# A nanobody on the surface of an acyltransferase domain

The surface covered by this nanobody belonged to a bacterial protein containing a 2-oxoacid dehydrogenase acyltransferase catalytic domain. It was made of short stretches of strand and helix with their adjoining loops, and presented aliphatic side chains, exposed backbone and scattered charges.

Target sequence: MAESMQQAPHFYVTHEYAVGALVDRRKEINTLLAEEDKLSVNDFVVRAVALSLLEFPNLNASLDLKNSTIIYHGEINVGIAVAVENGLLTVVTRNTDQKSIHQISAELKSMVKRAREGKVRPEDIEGSTFTISNLGMYDVDQFTAIINPPEAAILAVGSAVQVPVVINGEIRIGTQMKATISVDHRISDGAEGARYLQALAKYIEEPLRLLF

Starting nanobody: QVQLQESGGGLVQAGGSLRLSCAASGRTDNIYMMGWYRQAPGKEREFVATILGDGRTNYADSVKGRFTISRDNAKNTVYLQMNSLKPEDTAVYYCAALKVGPRGGGPSGVGEWYWGQGTQVTVSS

In silico complex, binder last:
Amino acid sequence: MAESMQQAPHFYVTHEYAVGALVDRRKEINTLLAEEDKLSVNDFVVRAVALSLLEFPNLNASLDLKNSTIIYHGEINVGIAVAVENGLLTVVTRNTDQKSIHQISAELKSMVKRAREGKVRPEDIEGSTFTISNLGMYDVDQFTAIINPPEAAILAVGSAVQVPVVINGEIRIGTQMKATISVDHRISDGAEGARYLQALAKYIEEPLRLLF
Amino acid sequence: QVQLQESGGGLVQAGGSLRLSCAASGRTDNIYMMGWYRQAPGKEREFVATILGDGRTNYADSVKGRFTISRDNAKNTVYLQMNSLKPEDTAVYYCAALKVGPRGGGPSGVGEWYWGQGTQVTVSS
């Protein structure tokens, strides 16, 4: 933790997403699923992140300080931070851009269960290329996360909350969620981080795009 | 940084016993679990036994009743007592430690495996 902050110059960009459609689609899909197969909001976010990374190789990269090189990965493997007794572990879904939301959900449930039961497999926590930290269950509006070396970036996801928004000059109730990307400025920059968050909005705000 | 040093491997006849030791040194704070994994030639590394910080233990089905994992917290040392050894227990045994990150949203990817160099256990029939 301290080493990342001391050696990696972080740049932070926050974007606010309208997630009403995502929440509605989750509810609709869950009426068709058995209890053990129901999807979370996070399952949608993980899929959206993976698809958005396809056009942003710098954000899916790693820094090899020993050889002063950047490693561009052939896979998109999304790590998800999970609370366990005494701390955090990051479980890793592999080739996340190639998996359905249902597959992602099933894999996450299995890996989280193993982590909490003390049955972690080496492959459950290895090979992450990009990480998500989601504190939405704690009513956090926004936060910045520390990059896990040697990865180039991390996304911090806050709560989905109902707030007043202005639509066509009128105040309406919107369901909004903030996410903040931390970017290693040695590999990328704030403009690229901002463009990534814009690309992510296409999936988050139009969740039917996640089906393809 | 955690360094793990294994000892206790060797050659033993079927039905015999060995005791493996693994001493952890360096930055040993936030170790969530320590344990033993093994890898036979041509096979994936497989779980054998773990002990968590709170004392809970877990065993692979293939070793339950024969193997016992224990920990000396004062020495940061984990032991694997292996009784009633069988030829199929033949493998390189790796000590492992898994550190977790700080609570409250520290760096992601905080789960980090540390491995010993491995010790050969060979069980002859």

All structures and binding effects described here were predicted by computation, and none is an experimental finding. Residues are numbered sequentially along each chain, without an antibody numbering scheme. Each step made one mutation in the parent sequence, meaning the best design up to that point.

## CDR1 and CDR3 along the target's strands

After glutamine was put in place of Tyr32 in CDR1, the binder was predicted to bind as before. Tyrosine had rested against the target's Val84, Glu85 and Leu89 and hydrogen-bonded to the Ala115 backbone. Glutamine only grazed the surface, suggesting that the ring was dispensable. The parent sequence stayed unchanged.

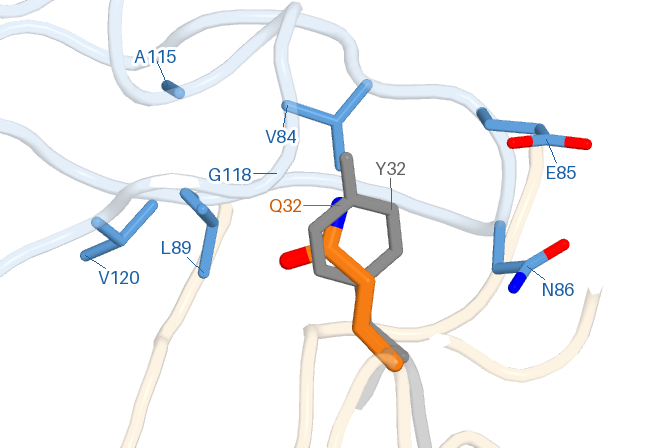
Glutamine (orange) in place of Tyr32 (gray), with target residues including Val84 and Ala115 in blue. Throughout, dashed lines are the polar contacts of just the one model drawn; the text goes by what most predictions agree on, which may be fewer bonds.

Should the binder carry threonine in place of Arg103 in CDR3, its affinity was expected to hold steady. Threonine gave up a hydrogen bond to the target's Asn86 but still packed there and also met Gly87, apparently an even exchange. Arginine was retained.

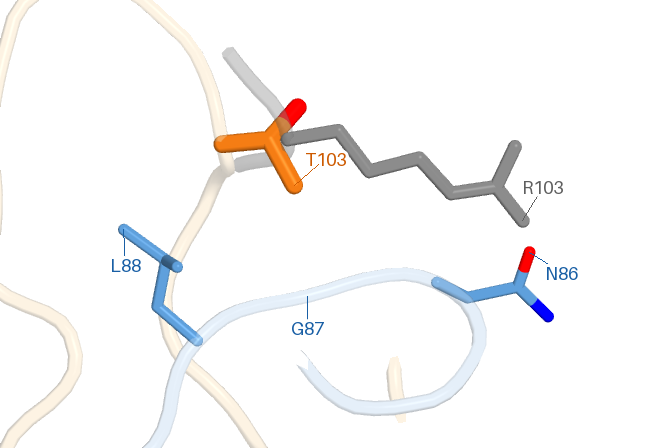
Threonine in place of Arg103, beside target Asn86, Gly87 and Leu88.

When introduced into the binder, histidine in place of Tyr32 had no clear effect on predicted binding. The smaller, polar ring kept the contacts with target Val84 and Ala115, and traded packing on Glu85 and Leu89 for a hydrogen bond to Asn86. It was not carried forward.

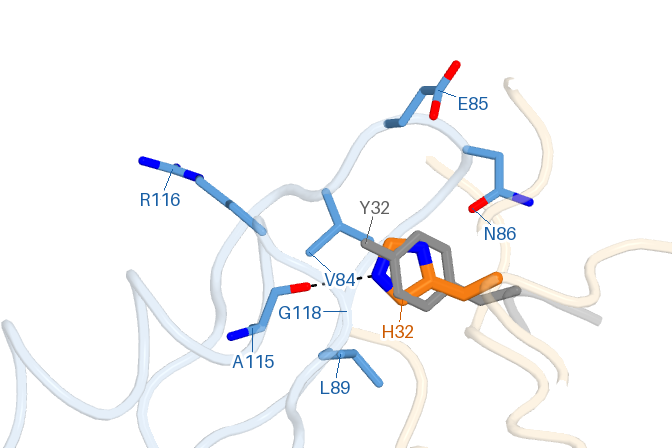
Histidine in place of Tyr32, near target Val84, Asn86 and Ala115.

If the binder took tyrosine in place of Val100 in CDR3, the complex was predicted to form less readily. Valine had fitted against the target's Gly87, Leu88 and Leu89. The variant could not be placed reliably, so crowding of this strand by the large ring was only an inference. Valine stayed.

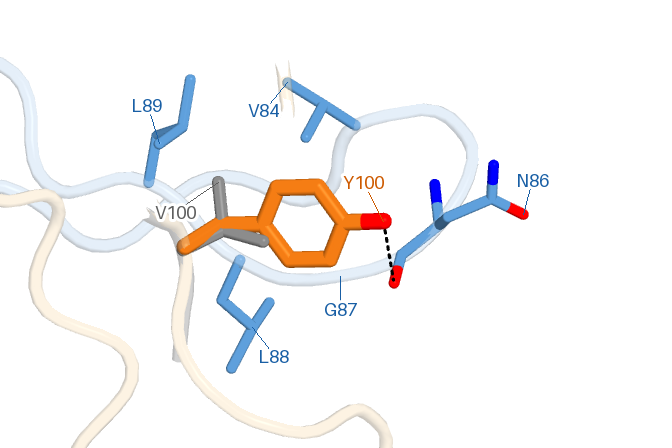
Tyrosine in place of Val100, with target Gly87, Leu88 and Leu89.

For the variant with aspartate in place of Leu98 in CDR3, computed binding strength shrank sharply. Leucine had lain among the target's Leu89, Val120 and Ile125. No dependable structure emerged, but a carboxylate on this nonpolar patch would probably shed water without finding a compensating partner. The mutation was dropped.

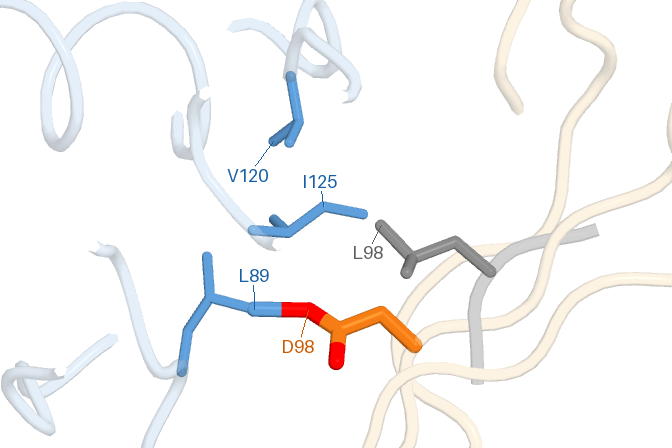
Aspartate in place of Leu98, with target Leu89, Val120 and Ile125.

## The target loop around Asn148

After lysine was put in place of Val110 in CDR3, the binder was predicted to bind more tightly. Valine had touched the target's Leu88. Lysine instead lay against target Asn148, hydrogen-bonded to the Pro149 backbone and formed a salt bridge with Glu151, while binder Arg103 gained a hydrogen bond to the target's Val84 backbone. A long side chain with a charged tip plausibly suited this polar loop, and the variant became the parent sequence.

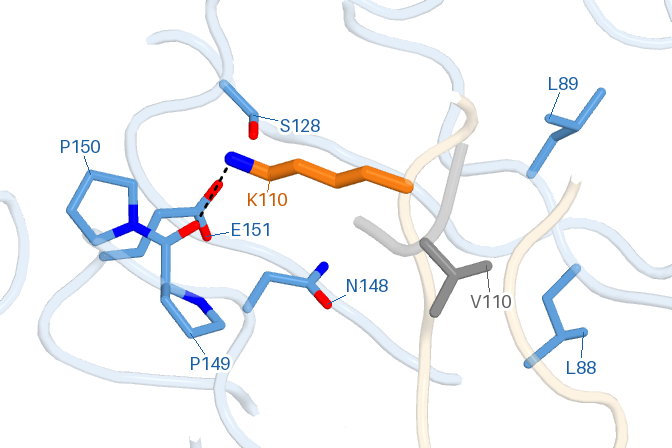
Lysine in place of Val110, with target Leu88, Asn148, Pro149 and Glu151.

## Around the target's Gly118 and Val120

With valine in place of Thr50 in CDR2, affinity was expected to remain level. A hydrogen bond to the backbone of target Gly118 gave way to packing on the same residue, so similar size seemed sufficient without the hydroxyl. Threonine remained in the parent sequence.

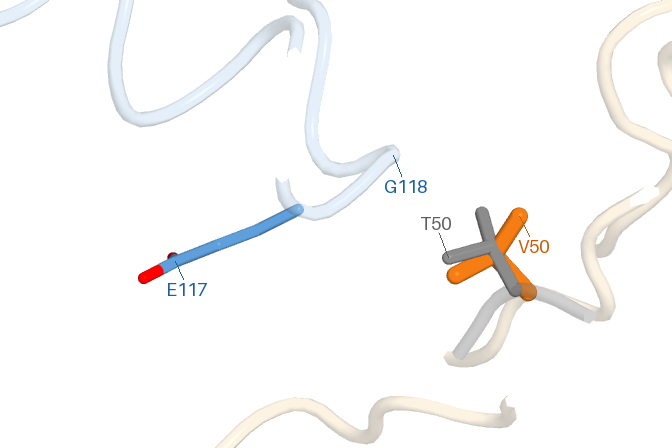
Valine in place of Thr50, beside target Glu117 and Gly118.

When introduced into CDR3, serine in place of Trp113 impaired predicted binding. Tryptophan had covered the target's Val120, Pro122 and Ile125, whereas serine scarcely reached Ile125. Other packing also lapsed, including that of binder Val100 on target Leu89. The loss of nonpolar contact apparently outweighed a new hydrogen bond from binder Trp115 to target Glu126, and serine was discarded.

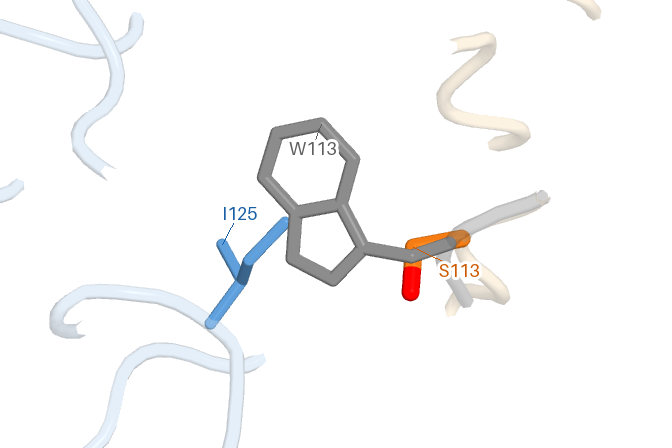
Serine in place of Trp113 near target Ile125, with the old binder laid onto the new pose.

If the binder took tryptophan in place of Arg56 in CDR2, the complex was expected to form less readily. Arginine had made a salt bridge with target Glu85 in the starting design, but in this parent it only brushed Glu85 and Arg116. Such faint contacts did not explain the decline, and the variant's placement was uncertain. Arginine was kept.

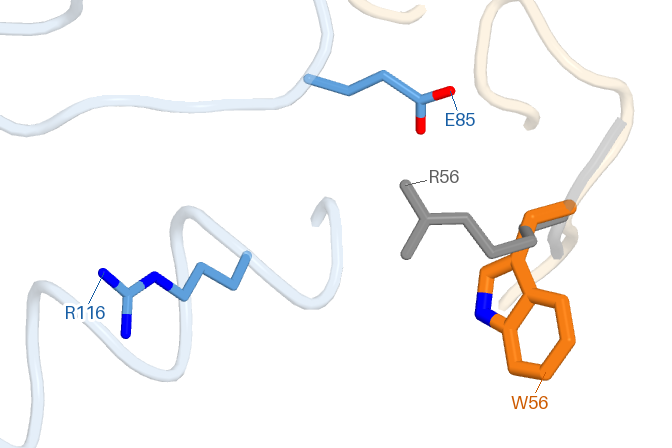
Tryptophan in place of Arg56, with target Glu85 and Arg116.

For the variant with phenylalanine in place of Tyr32, modelled binding strength persisted. Removing the hydroxyl removed the hydrogen bond to target Ala115, and only packing on Val84 remained. Like glutamine and histidine, phenylalanine pointed to a tolerant position and was not adopted.

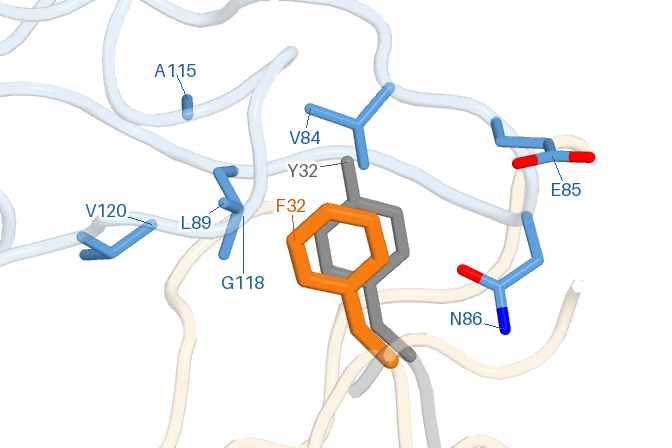
Phenylalanine in place of Tyr32, near target Val84, Leu89 and Ala115.

## The CDR3 and CDR2 contact surfaces

After valine was put in place of Pro107 in CDR3, predicted binding was much as before. Valine kept proline's contact with target Ile146 but lost that with Met1, suggesting that neither this contact nor the rigid ring was essential. The parent sequence stood.

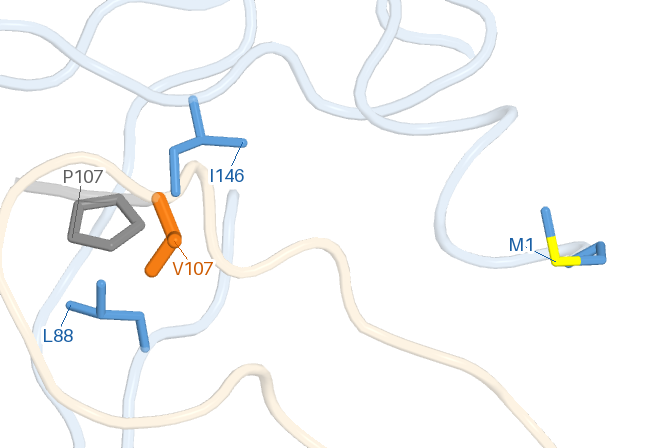
Valine in place of Pro107, with target Met1, Leu88 and Ile146.

Should the binder carry isoleucine in place of Leu98, its affinity was expected to hold. Leucine in this parent touched target Leu89 and Val120, while isoleucine touched Val120 and Ile125. Set beside aspartate, this implied that nonpolar character mattered more than exact branching. Leucine was retained.

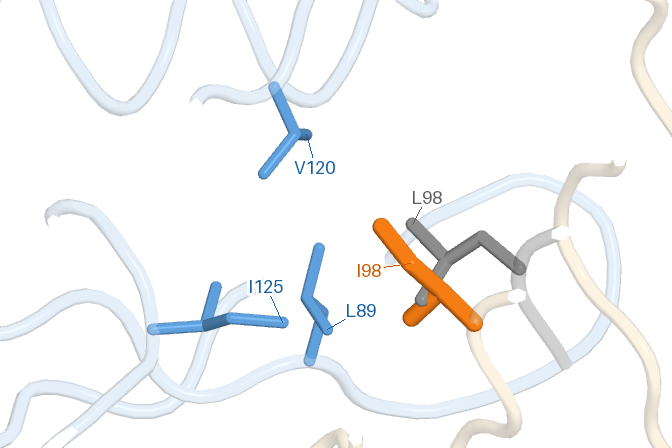
Isoleucine in place of Leu98, among target Leu89, Val120 and Ile125.

When introduced into CDR2, tyrosine in place of Thr50 severely impaired predicted binding. Threonine had hydrogen-bonded to the backbone of target Gly118, and no trustworthy arrangement was found for tyrosine. Since valine had lost that bond harmlessly, excess bulk was the likelier cause. The mutation was rejected.

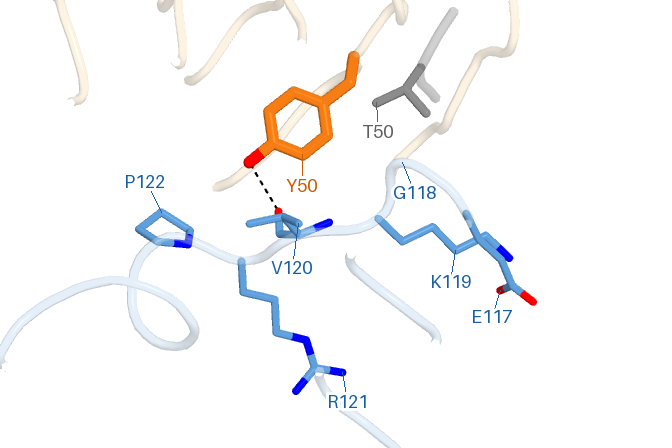
Tyrosine in place of Thr50, with the target segment from Glu117 to Pro122.

If the binder took threonine in place of Ser108 in CDR3, the complex was predicted to form about as readily. Serine had only skimmed the target, whereas threonine, with its extra methyl group, settled against the target's Asn148 and Ile154. The added contact brought no evident benefit, and serine stayed.

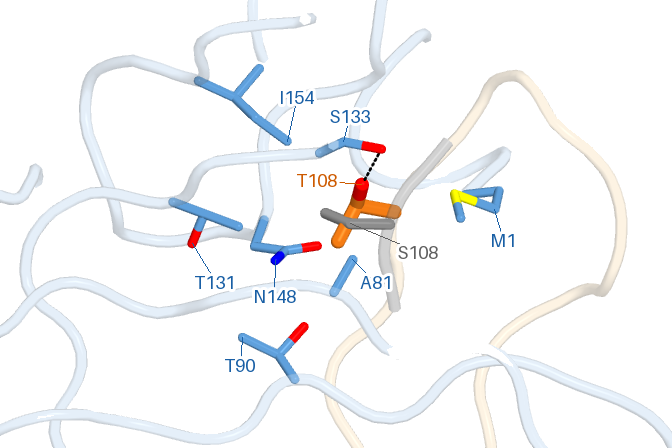
Threonine in place of Ser108, near target Asn148 and Ile154.

For the variant with arginine in place of Gly106 in CDR3, computed binding strength was maintained. Glycine had made no lasting contact. Arginine reached target Ile146, while binder Pro107 shifted from that residue to target Phe143, so packing seemed largely redistributed. The parent kept glycine.

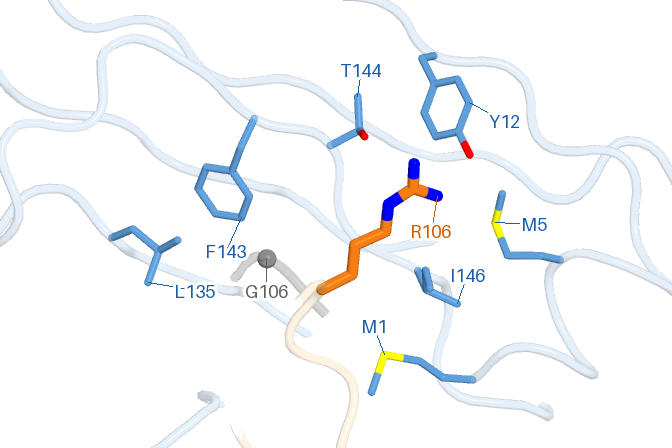
Arginine in place of Gly106, near target Phe143 and Ile146.

## The Val120 patch and its neighbouring strand

After methionine was put in place of Trp113, the binder was predicted to bind more tightly. Of tryptophan's partners on the target, methionine kept only Ile125. Contacts also disappeared elsewhere, including the salt bridge from binder Lys110 to target Glu151, so the contacts did not explain the gain. Perhaps a flexible nonpolar chain fitted more easily than the indole while offering reach that serine lacked. This variant became the parent sequence.

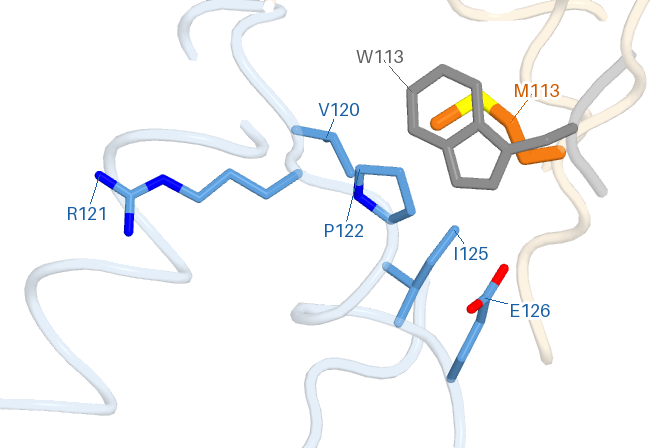
Methionine in place of Trp113, with target Val120, Pro122 and Ile125.

With alanine in place of Gly101 in CDR3, affinity was expected to stay steady. Both residues made the same backbone-to-backbone hydrogen bond with target Leu88, an interaction that needs no side chain and apparently left room for a methyl group. Glycine was retained.

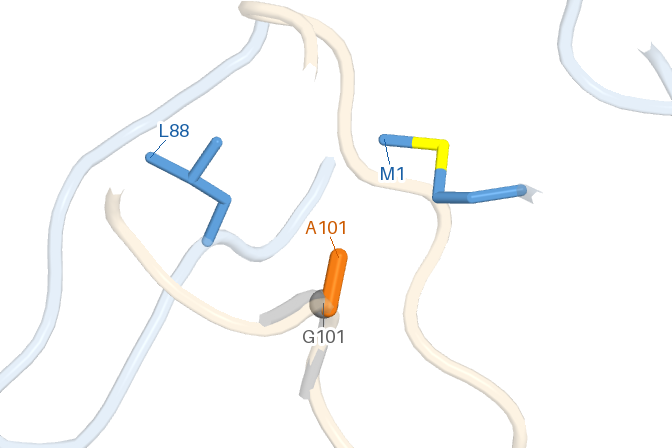
Alanine in place of Gly101, with target Met1 and Leu88.

When introduced into CDR1, phenylalanine in place of Met33 improved predicted binding. Methionine in this parent had rested on target Gly118 alone, and the ring extended to Val120. Glycine leaves the backbone exposed, which may have suited a flat aromatic face. Among the accompanying shifts, binder Ile31 and Val100 gained contacts with target Asn86, while binder Leu52 left target Gly118. The mutation was carried forward.

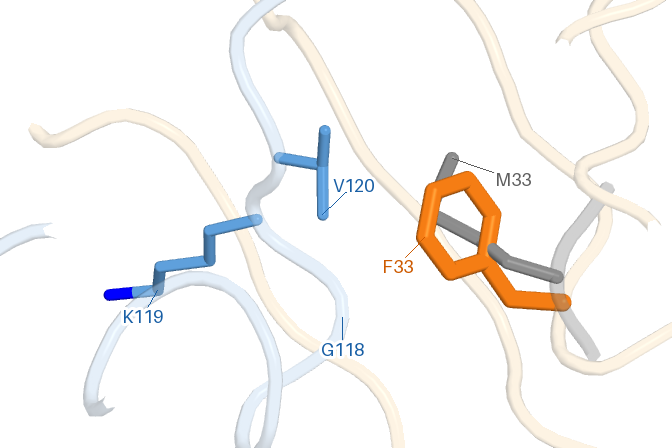
Phenylalanine in place of Met33, with target Gly118, Lys119 and Val120.

## The interface as a whole

The best design of the series combined Phe33, Lys110 and Met113. It was predicted to bind far better than the starting nanobody, with moderate confidence in the modelled interface.

Final sequence: QVQLQESGGGLVQAGGSLRLSCAASGRTDNIYFMGWYRQAPGKEREFVATILGDGRTNYADSVKGRFTISRDNAKNTVYLQMNSLKPEDTAVYYCAALKVGPRGGGPSGKGEMYWGQGTQVTVSS

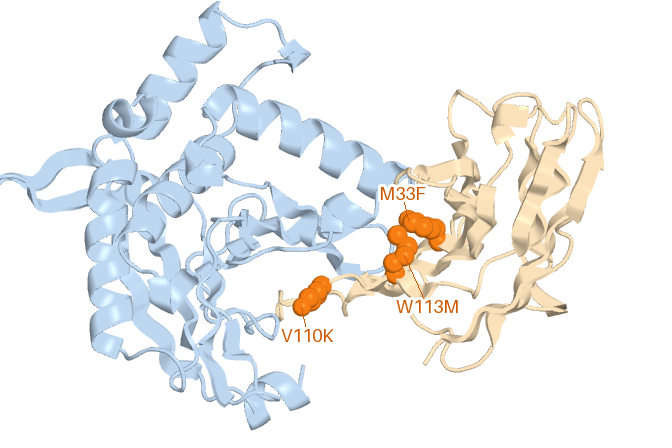
The final complex, with the target pale blue, the binder pale orange and the side chains that differ from the start as orange spheres.

The predictions favored nonpolar cover for the target's Leu89, Val120 and Ile125. On the binder, that meant leucine or isoleucine at 98, methionine ahead of tryptophan at 113, and phenylalanine at 33. They also favored compact residues close to the target backbone, namely threonine or valine at binder position 50 and valine at 100, along with lysine at 110 facing the target's Asn148 loop. Binder positions 32, 101, 103 and 106 to 108 tolerated the mutations tried without clear gain. The changes to avoid, by prediction, were chiefly aspartate at 98 and tyrosine at 50, followed by tyrosine at 100, tryptophan at 56 and serine at 113.